# Designing a nanobody against a Bacteroidales tetratricopeptide repeat protein

The target is a tetratricopeptide repeat protein from Bacteroidales, possibly a single domain of it. The binder is a 126-residue nanobody, and the starting design has no reliable predicted position on the target.

Target sequence: MNAPEAIKLLSDYIARNPEDDEAYTLRGLKHFGNGQRALAINDYLEAIRINPESRARLALKSANEILDFYNKDLFNP

Starting design: EVQLQASGGGLVQAGGSLRLSCAASGRLFRFLPSAWFRQAPGKEREFVTAISDDGGSTSYTDSVKGRFTISRDNAKNTVYLEMNSLKPEDTAVYYCATSLSDFGHLLRRPSDYEYWGQGTQVTVSS

The two are predicted to dock like this:
């Protein structure tokens, strides 16, 4: 299924299962593959809030490194 | 959470066919790409084939291309491996796997997959 369709279905699933950190991780990955990086980061952060050991930590680290690279002149750590 | 169970293995003569099934539990399976790996005695687990979450993309290792077909049925939460023209070299334990890592490409390394089924033995006699 395409990314927008998957995101819609995952959002419906999350509404019924708001504590399922893997669903937020997956929606974040679908957002990332669809070019929606900020939305992806927000979902990764929610997955990590729910489960500090979430695999979204790796996805978030990768996304932040890419963001830092493109915005180095405008962004302080 | 995704739990996987591979089945359908067995003993078959060279040139024969088998169909493997990977039944998944968990409501997120339909959103995840899946793959088959195999491990022959004394060897490392190697990539066989992968399929995207919607079945629109597939990838095969060269040695099985044209003989093996991966497919999926998301209504049944199941991934299949149709194996034809089997050779003794195909003898291995076959594992299905599912990944959370979806970067627009089908991944081929075992470390790219987070969820694994128990294997099913395929033995091809000469």
């Amino acid at each position: 299924m395409n990314a927008p369709e998957a995101i819609k279905l995952l959002s419906d699933y999350i509404a019924r299962n708001p504590e399922d950190d893997e669903a937020y991780t997956l929606r974040g990955l679908k957002h990332f593959g669809n070019g929606q990086r900020a939305l992806a980061i927000n979902d990764y952060l929610e997955a990590i809030r729910i489960n500090p050991e979430s695999r979204a930590r790796l996805a978030l680290k990768s996304a932040n490194e890419i963001l830092d690279f493109y915005n180095k002149d405008l962004f302080n750590p | 959470e995704v739990q996987l169970q591979a089945s359908g293995g067995g003993l078959v003569q060279a040139g024969g066919s088998l169909r493997l099934s990977c039944a998944a539990s968990g409501r997120l399976f339909r959103f995840l790409p899946s793959a088959w790996f195999r491990q022959a005695p004394g060897k490392e687990r190697e990539f066989v084939t992968a399929i995207s979450d919607d079945g629109g993309s597939t990838s095969y290792t060269d040695s099985v291309k044209g003989r093996f077909t991966i497919s999926r049925d998301n209504a049944k939460n199941t991934v299949y491996l149709e194996m034809n023209s089997l050779k003794p070299e195909d003898t291995a334990v076959y594992y299905c796997a599912t990944s959370l890592s979806d970067f627009g490409h089908l991944l081929r390394r075992p470390s790219d997959y987070e969820y694994w089924g128990q294997g099913t033995q395929v033995t091809v006699s000469s």

Structures and outcomes are computed rather than measured, with each effect judged by comparing modelled interfaces. Each variant is built on the baseline, the best design so far. Mutations are always in the binder, whose residues are numbered sequentially rather than by an antibody scheme.

## 1. Positions 31 and 32

What happens on changing phenylalanine 31 to tryptophan and leucine 32 to proline, both in the CDR1 loop?

Result: The predicted effect is negative. Neither design settles on the target, so no contacts explain the difference. The starting design remains the baseline.

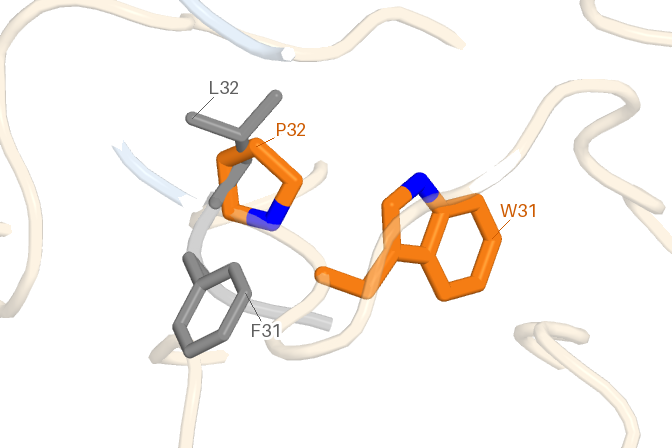
Phenylalanine 31 to tryptophan and leucine 32 to proline, with the old binder laid onto the new pose (old side chains gray, new orange; target residues, blue in close-ups, are too distant to appear). Only one of the repeated predictions is pictured each time, with dashes for its possible hydrogen bonds; some don't hold up in repeat predictions, and the text doesn't count them.

## 2. Position 53

How does aspartate 53 to isoleucine, in CDR2, affect binding?

Result: The variant is predicted to bind more tightly and becomes the baseline. A defined pose appears, with Ile53 against the target's Met1 and Ala6. These nonpolar partners plausibly suit isoleucine better than a charged side chain.

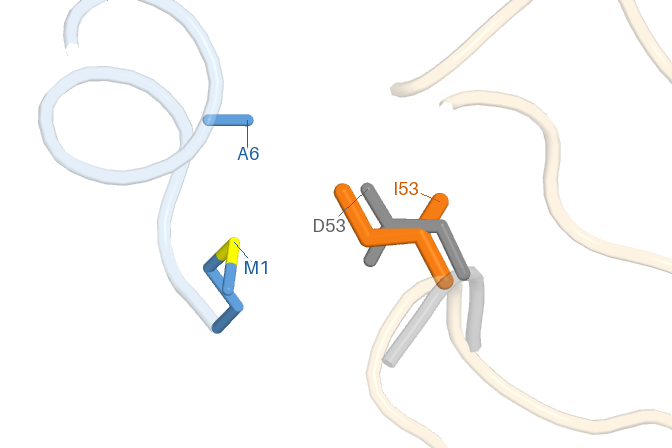
Aspartate 53 to isoleucine beside target Met1 and Ala6, with the old binder laid onto the new pose.

## 3. Positions 27, 32, 53 and 114

What follows from arginine 27 to tyrosine, leucine 32 to lysine, isoleucine 53 to aspartate and glutamate 114 to alanine?

Result: Binding is predicted to strengthen greatly, and this variant becomes the baseline. The pose shifts. Arg27 formed salt bridges with the target's Asp20 and Glu22, whereas Tyr27 lies against its Tyr13. Lys32 keeps leucine's contact with target Leu26 and adds a salt bridge to Glu22.

The restored Asp53 leaves target Met1 and Ala6 to pair with Lys30. In CDR3, Ala114 touches target Arg55, where glutamate had no steady partner. The binder's Phe31 also moves, leaving target Tyr13 and Lys30 for Met1, Ala6 and Leu26. No single mutation can take the credit.

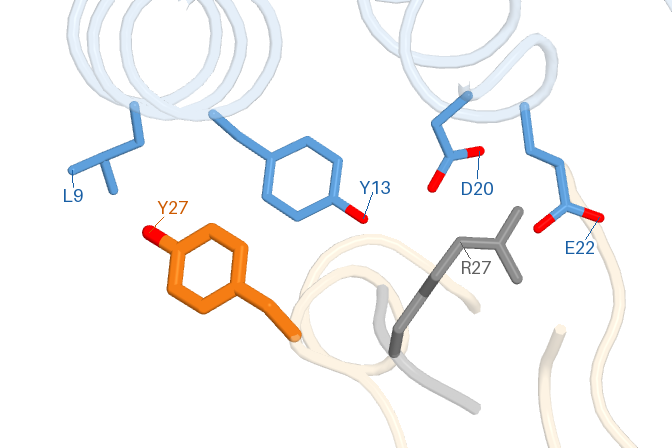
Arginine 27 to tyrosine, with target Leu9, Tyr13, Asp20 and Glu22.

## 4. Position 53

What does aspartate 53 to threonine do?

Result: It is predicted to be strongly deleterious. Neutral Thr53 only grazes target Lys30, losing the salt bridge. The negative charge seems important in this pose, although isoleucine was favored before the shift. The baseline keeps Asp53.

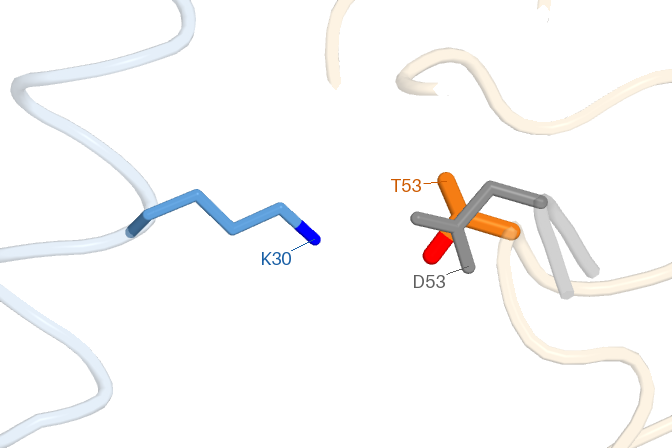
Aspartate 53 to threonine, with target Lys30.

## 5. Positions 27 and 32

How does the design fare with tyrosine 27 to arginine and lysine 32 to leucine?

Result: It is predicted to bind far more weakly, and both reversions are dropped. They remove the ring against target Tyr13 and the charge paired with Glu22, and no dependable pose remains. This variant is the starting design plus Ala114, so that alanine alone cannot secure the pose.

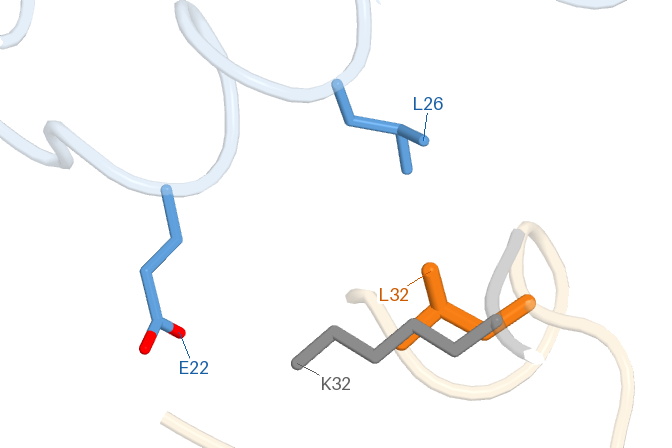
Lysine 32 to leucine, with target Glu22 and Leu26.

## 6. Positions 28, 53, 114 and 115

What comes of leucine 28 to valine, aspartate 53 to phenylalanine, alanine 114 to threonine and tyrosine 115 to aspartate?

Result: The predicted effect is strongly negative, so the baseline stands. The variant has no clear placement. Valine may be too short to replace Leu28 among target Tyr13, Glu22, Ala23 and Leu26, and phenylalanine cannot form a salt bridge with Lys30. Asp115 could also repel target Glu22, to which Tyr115 donates a hydrogen bond.

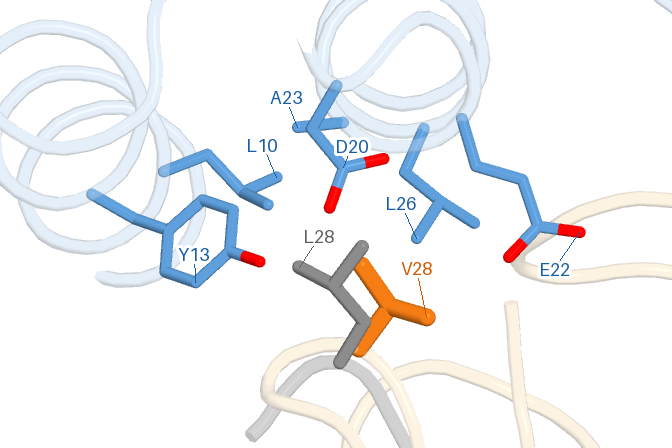
Leucine 28 to valine, laid onto the baseline pose near target Tyr13, Glu22, Ala23 and Leu26.

## 7. Positions 32 and 114

What is the effect of lysine 32 to leucine with alanine 114 to aspartate?

Result: The pair is predicted to weaken binding and is not kept. Leu32 still touches target Leu26 but loses the salt bridge to Glu22, while Asp114 gains one to Arg55. Target Leu26 also trades contact with the binder's Phe31 for Leu100. The new charge pair evidently does not yield a net gain.

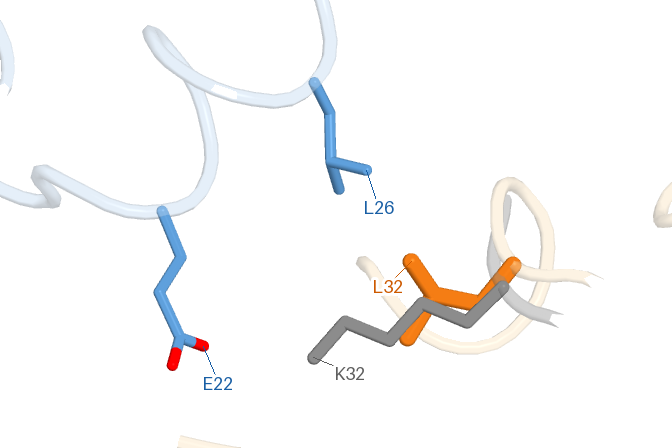
Lysine 32 to leucine, with target Glu22 and Leu26.

## 8. Positions 27, 31, 32 and 54

How do tyrosine 27 to phenylalanine, phenylalanine 31 to leucine, lysine 32 to phenylalanine and aspartate 54 to threonine act together?

Result: Predicted binding is much weaker, and the baseline is retained. The pose becomes uncertain. Likely causes are the loss of the Phe31 ring from target Met1, Ala6, Leu9, Leu10 and Leu26, and of the charge facing Glu22. Position 27 stays aromatic, and Asp54 only brushed target Met1.

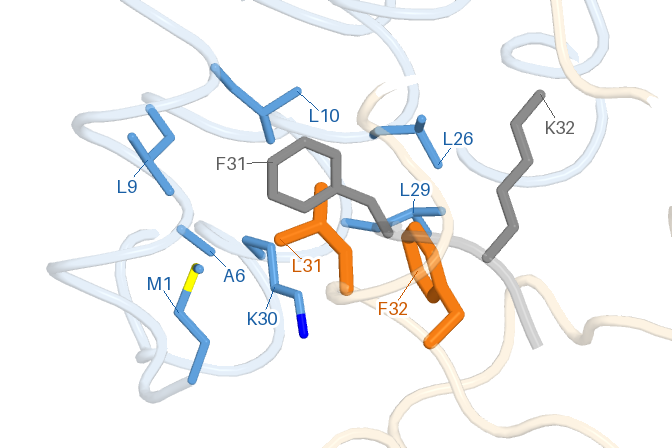
Phenylalanine 31 to leucine and lysine 32 to phenylalanine, with target Met1, Ala6, Leu9, Leu10 and Leu26.

## 9. Position 115

What happens with tyrosine 115 to valine?

Result: The mutation is predicted to be neutral. Tyr115 rests against target Glu22 and hydrogen-bonds to it, whereas valine makes no lasting contact. That interaction therefore appears to add little. The baseline keeps Tyr115.

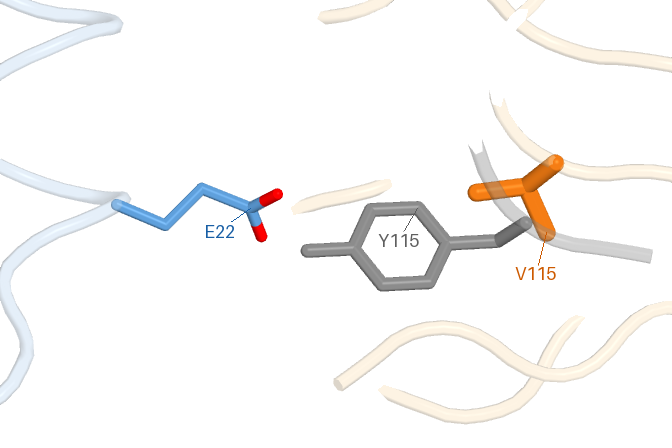
Tyrosine 115 to valine, with target Glu22.

## 10. Positions 27, 28, 53 and 101

What follows from tyrosine 27 to aspartate, leucine 28 to isoleucine, aspartate 53 to glutamate and serine 101 to leucine?

Result: The set is predicted to be highly deleterious and is discarded. No reliable pose survives. Asp27 removes the ring from target Tyr13 and brings negative charge toward Asp20 and Glu22, which may be unfavorable. Ile28 and Glu53 keep their chemistry but change shape, and Ser101 scarcely met target Leu29. Their separate effects are unknown.

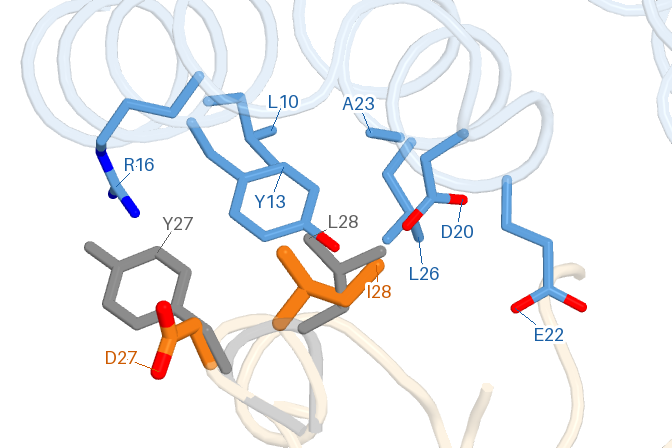
Leucine 28 to isoleucine and tyrosine 27 to aspartate, with target Tyr13, Asp20, Glu22, Ala23 and Leu26.

## 11. Positions 31 and 115

How does phenylalanine 31 to arginine with tyrosine 115 to phenylalanine fare?

Result: The variant is predicted to bind much more weakly, leaving the baseline unchanged. It has no settled position. Since valine is tolerated at 115, losing the hydroxyl there is an unlikely cause. More probably, charged Arg31 suits the nonpolar patch around target Leu9, Leu10 and Leu26 poorly.

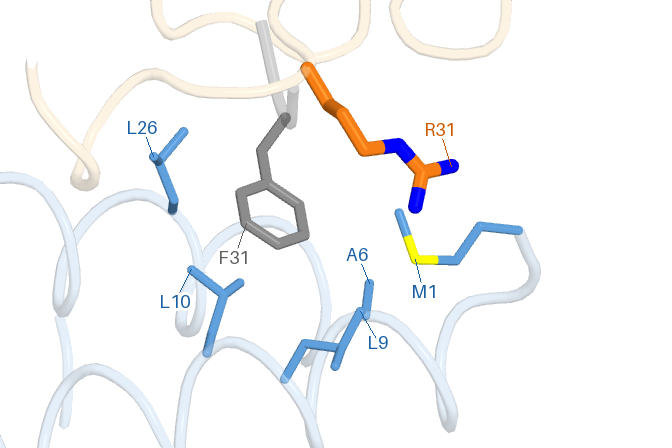
Phenylalanine 31 to arginine, laid onto the baseline pose near target Met1, Ala6, Leu9, Leu10 and Leu26.

## 12. Position 114

What does alanine 114 to aspartate do alone?

Result: It is predicted to weaken binding sharply, so Ala114 stays. Aspartate replaces alanine's simple contact with target Arg55 with a salt bridge, and the binder's Asp102 gains another with target Lys30. These contacts do not explain the loss. It is larger than when Leu32 accompanies this mutation, so variant 7 cannot establish the value of Lys32.

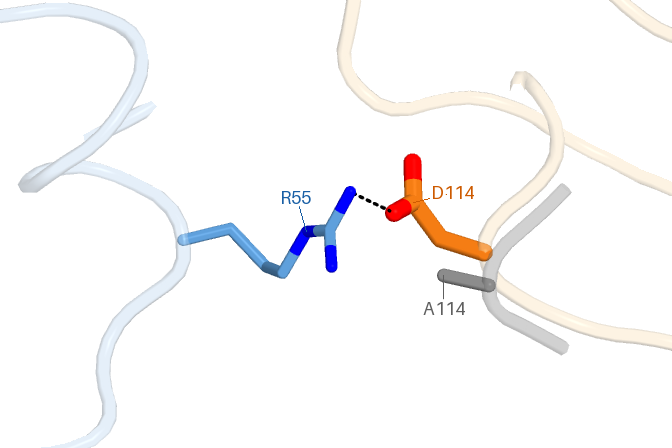
Alanine 114 to aspartate, with target Arg55.

## 13. Positions 27, 28, 101 and 115

What comes of tyrosine 27 to asparagine, leucine 28 to serine, serine 101 to glycine and tyrosine 115 to leucine?

Result: The predicted effect is large and negative, and the baseline holds. The binder loses its defined pose. Small polar residues at 27 and 28 probably cannot replace the packing around target Tyr13, Ala23 and Leu26, though the CDR3 mutations may contribute.

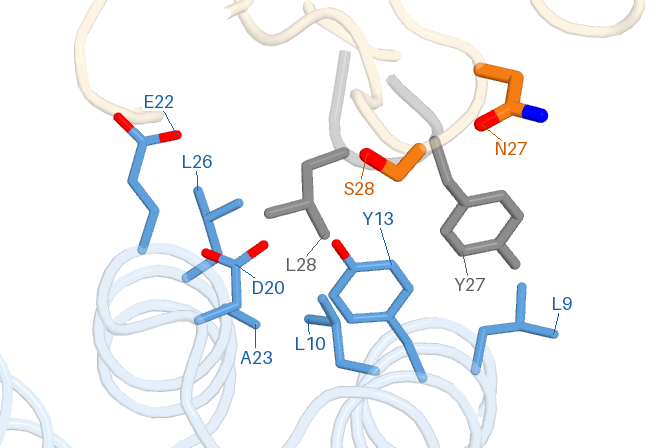
Leucine 28 to serine and tyrosine 27 to asparagine, laid onto the baseline pose near target Tyr13, Ala23 and Leu26.

## 14. Position 31

What is the effect of phenylalanine 31 to leucine by itself?

Result: Binding is predicted to weaken greatly, so Phe31 is kept. Phenylalanine spans target Met1, Ala6, Leu9, Leu10 and Leu26, but with leucine no trustworthy pose emerges. Being nonpolar is apparently not enough, and the ring's size and shape seem to matter. This mutation could by itself account for variant 8.

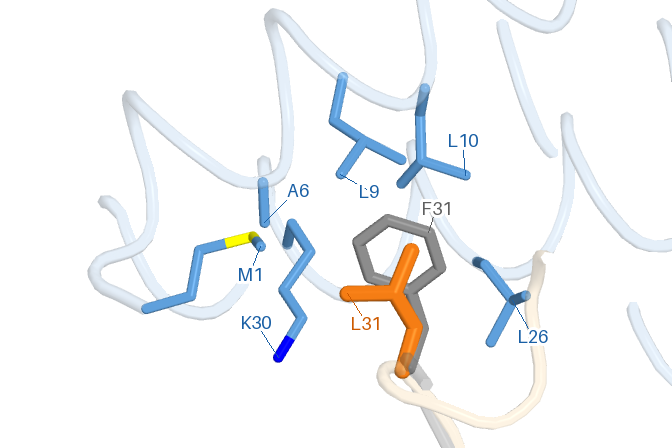
Phenylalanine 31 to leucine, with target Met1, Ala6, Leu9, Leu10 and Leu26.

## 15. Positions 27, 53, 54 and 115

What happens with tyrosine 27 to asparagine, aspartate 53 to serine, aspartate 54 to threonine and tyrosine 115 to leucine?

Result: The combination is predicted to be very deleterious and is set aside. Its placement is uncertain. Serine, like threonine in variant 4, lacks the charge to pair with target Lys30, and losing the ring against Tyr13 may add to the cost.

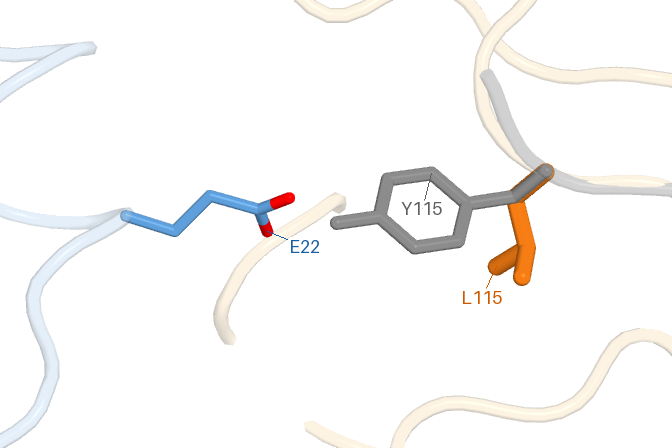
Tyrosine 115 to leucine, laid onto the baseline pose near target Glu22.

## 16. Positions 99 and 100

How do serine 99 to glycine and leucine 100 to tryptophan, in CDR3, affect the design?

Result: They are predicted to strengthen binding, and both enter the baseline. Position 99 has no steady target contact either way. Leu100 touched target Glu22 and Arg55, while Trp100 lies against Arg55 alone. A broad aromatic ring can pack well on arginine, and glycine may help the loop accommodate it, but the two effects are not separated.

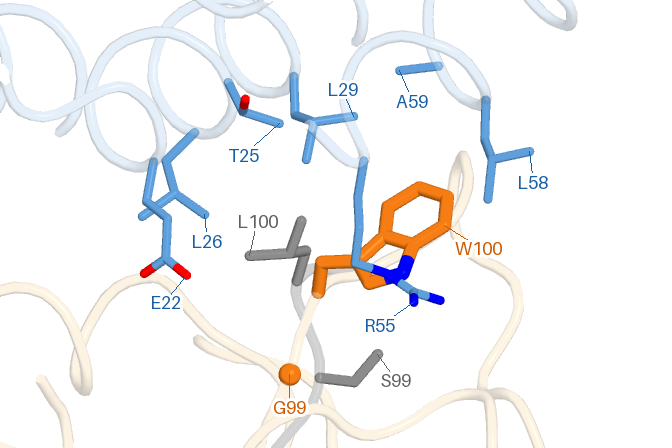
Leucine 100 to tryptophan and serine 99 to glycine, with target Glu22, Leu26, Leu29 and Arg55.

## 17. Positions 27 and 33

What follows from tyrosine 27 to arginine with proline 33 to glutamate?

Result: This variant is predicted to bind far more weakly and is not adopted. Arg27 gives up the packing on target Tyr13 and sits near Arg16, where like charges may repel. Neither residue at 33 makes steady target contact, though removing proline could alter the loop's shape.

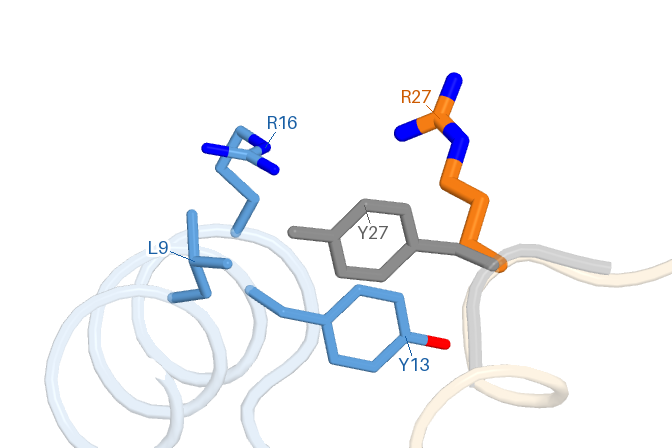
Tyrosine 27 to arginine, with target Leu9, Tyr13 and Arg16.

## 18. Position 105

What does histidine 105 to tyrosine do?

Result: The predicted effect is negligible, consistent with neither side chain holding a contact with the target. The baseline keeps His105.

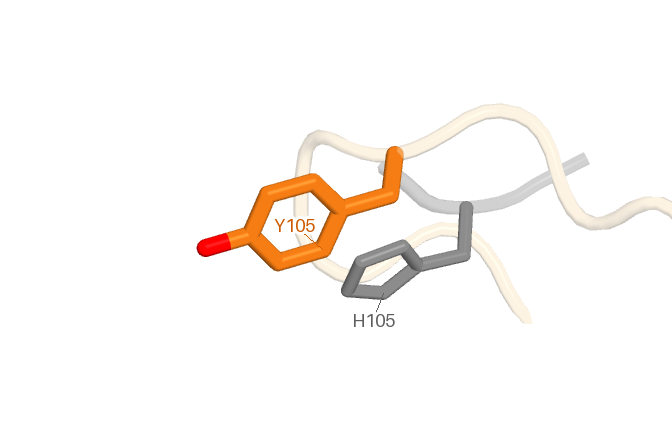
Histidine 105 to tyrosine, with no target residue close enough to be drawn.

## The best design

Variant 16 is the best overall. It differs from the start by arginine 27 to tyrosine, leucine 32 to lysine, serine 99 to glycine, leucine 100 to tryptophan and glutamate 114 to alanine. It is predicted to bind much more tightly than the starting design, with moderate confidence in the modelled interface.

Final design: EVQLQASGGGLVQAGGSLRLSCAASGYLFRFKPSAWFRQAPGKEREFVTAISDDGGSTSYTDSVKGRFTISRDNAKNTVYLEMNSLKPEDTAVYYCATGWSDFGHLLRRPSDYAYWGQGTQVTVSS

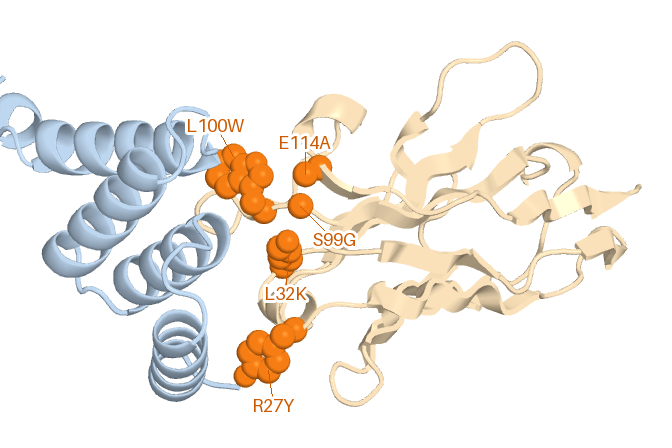
The final complex, with the target pale blue, the binder pale orange and side chains that differ from the start as orange spheres.

## What this target wants from a binder

The predictions favor nonpolar packing on the target's helices, flanked by matched charges. The clearest preferences, each tested alone, are the binder's Phe31 on the patch around target Leu9, Leu10 and Leu26, and its Asp53 opposite target Lys30.

In CDR1, combined mutations also support aromatic Tyr27 against target Tyr13, nonpolar Leu28 beside Ala23 and Leu26, and positive Lys32 facing Glu22. In CDR3, the predictions favor Trp100 against target Arg55, together with Gly99, and alanine at 114. The binder's Phe103 covers target Leu29, Phe32, Ala59 and Ser62, but its contribution is untested. Positions 105 and 115 each tolerate the one substitution tried alone.

In this pose, the predictions argue against a smaller or charged side chain at 31, an uncharged one at 53, arginine at 27, and aspartate at 114 despite the salt bridge it forms.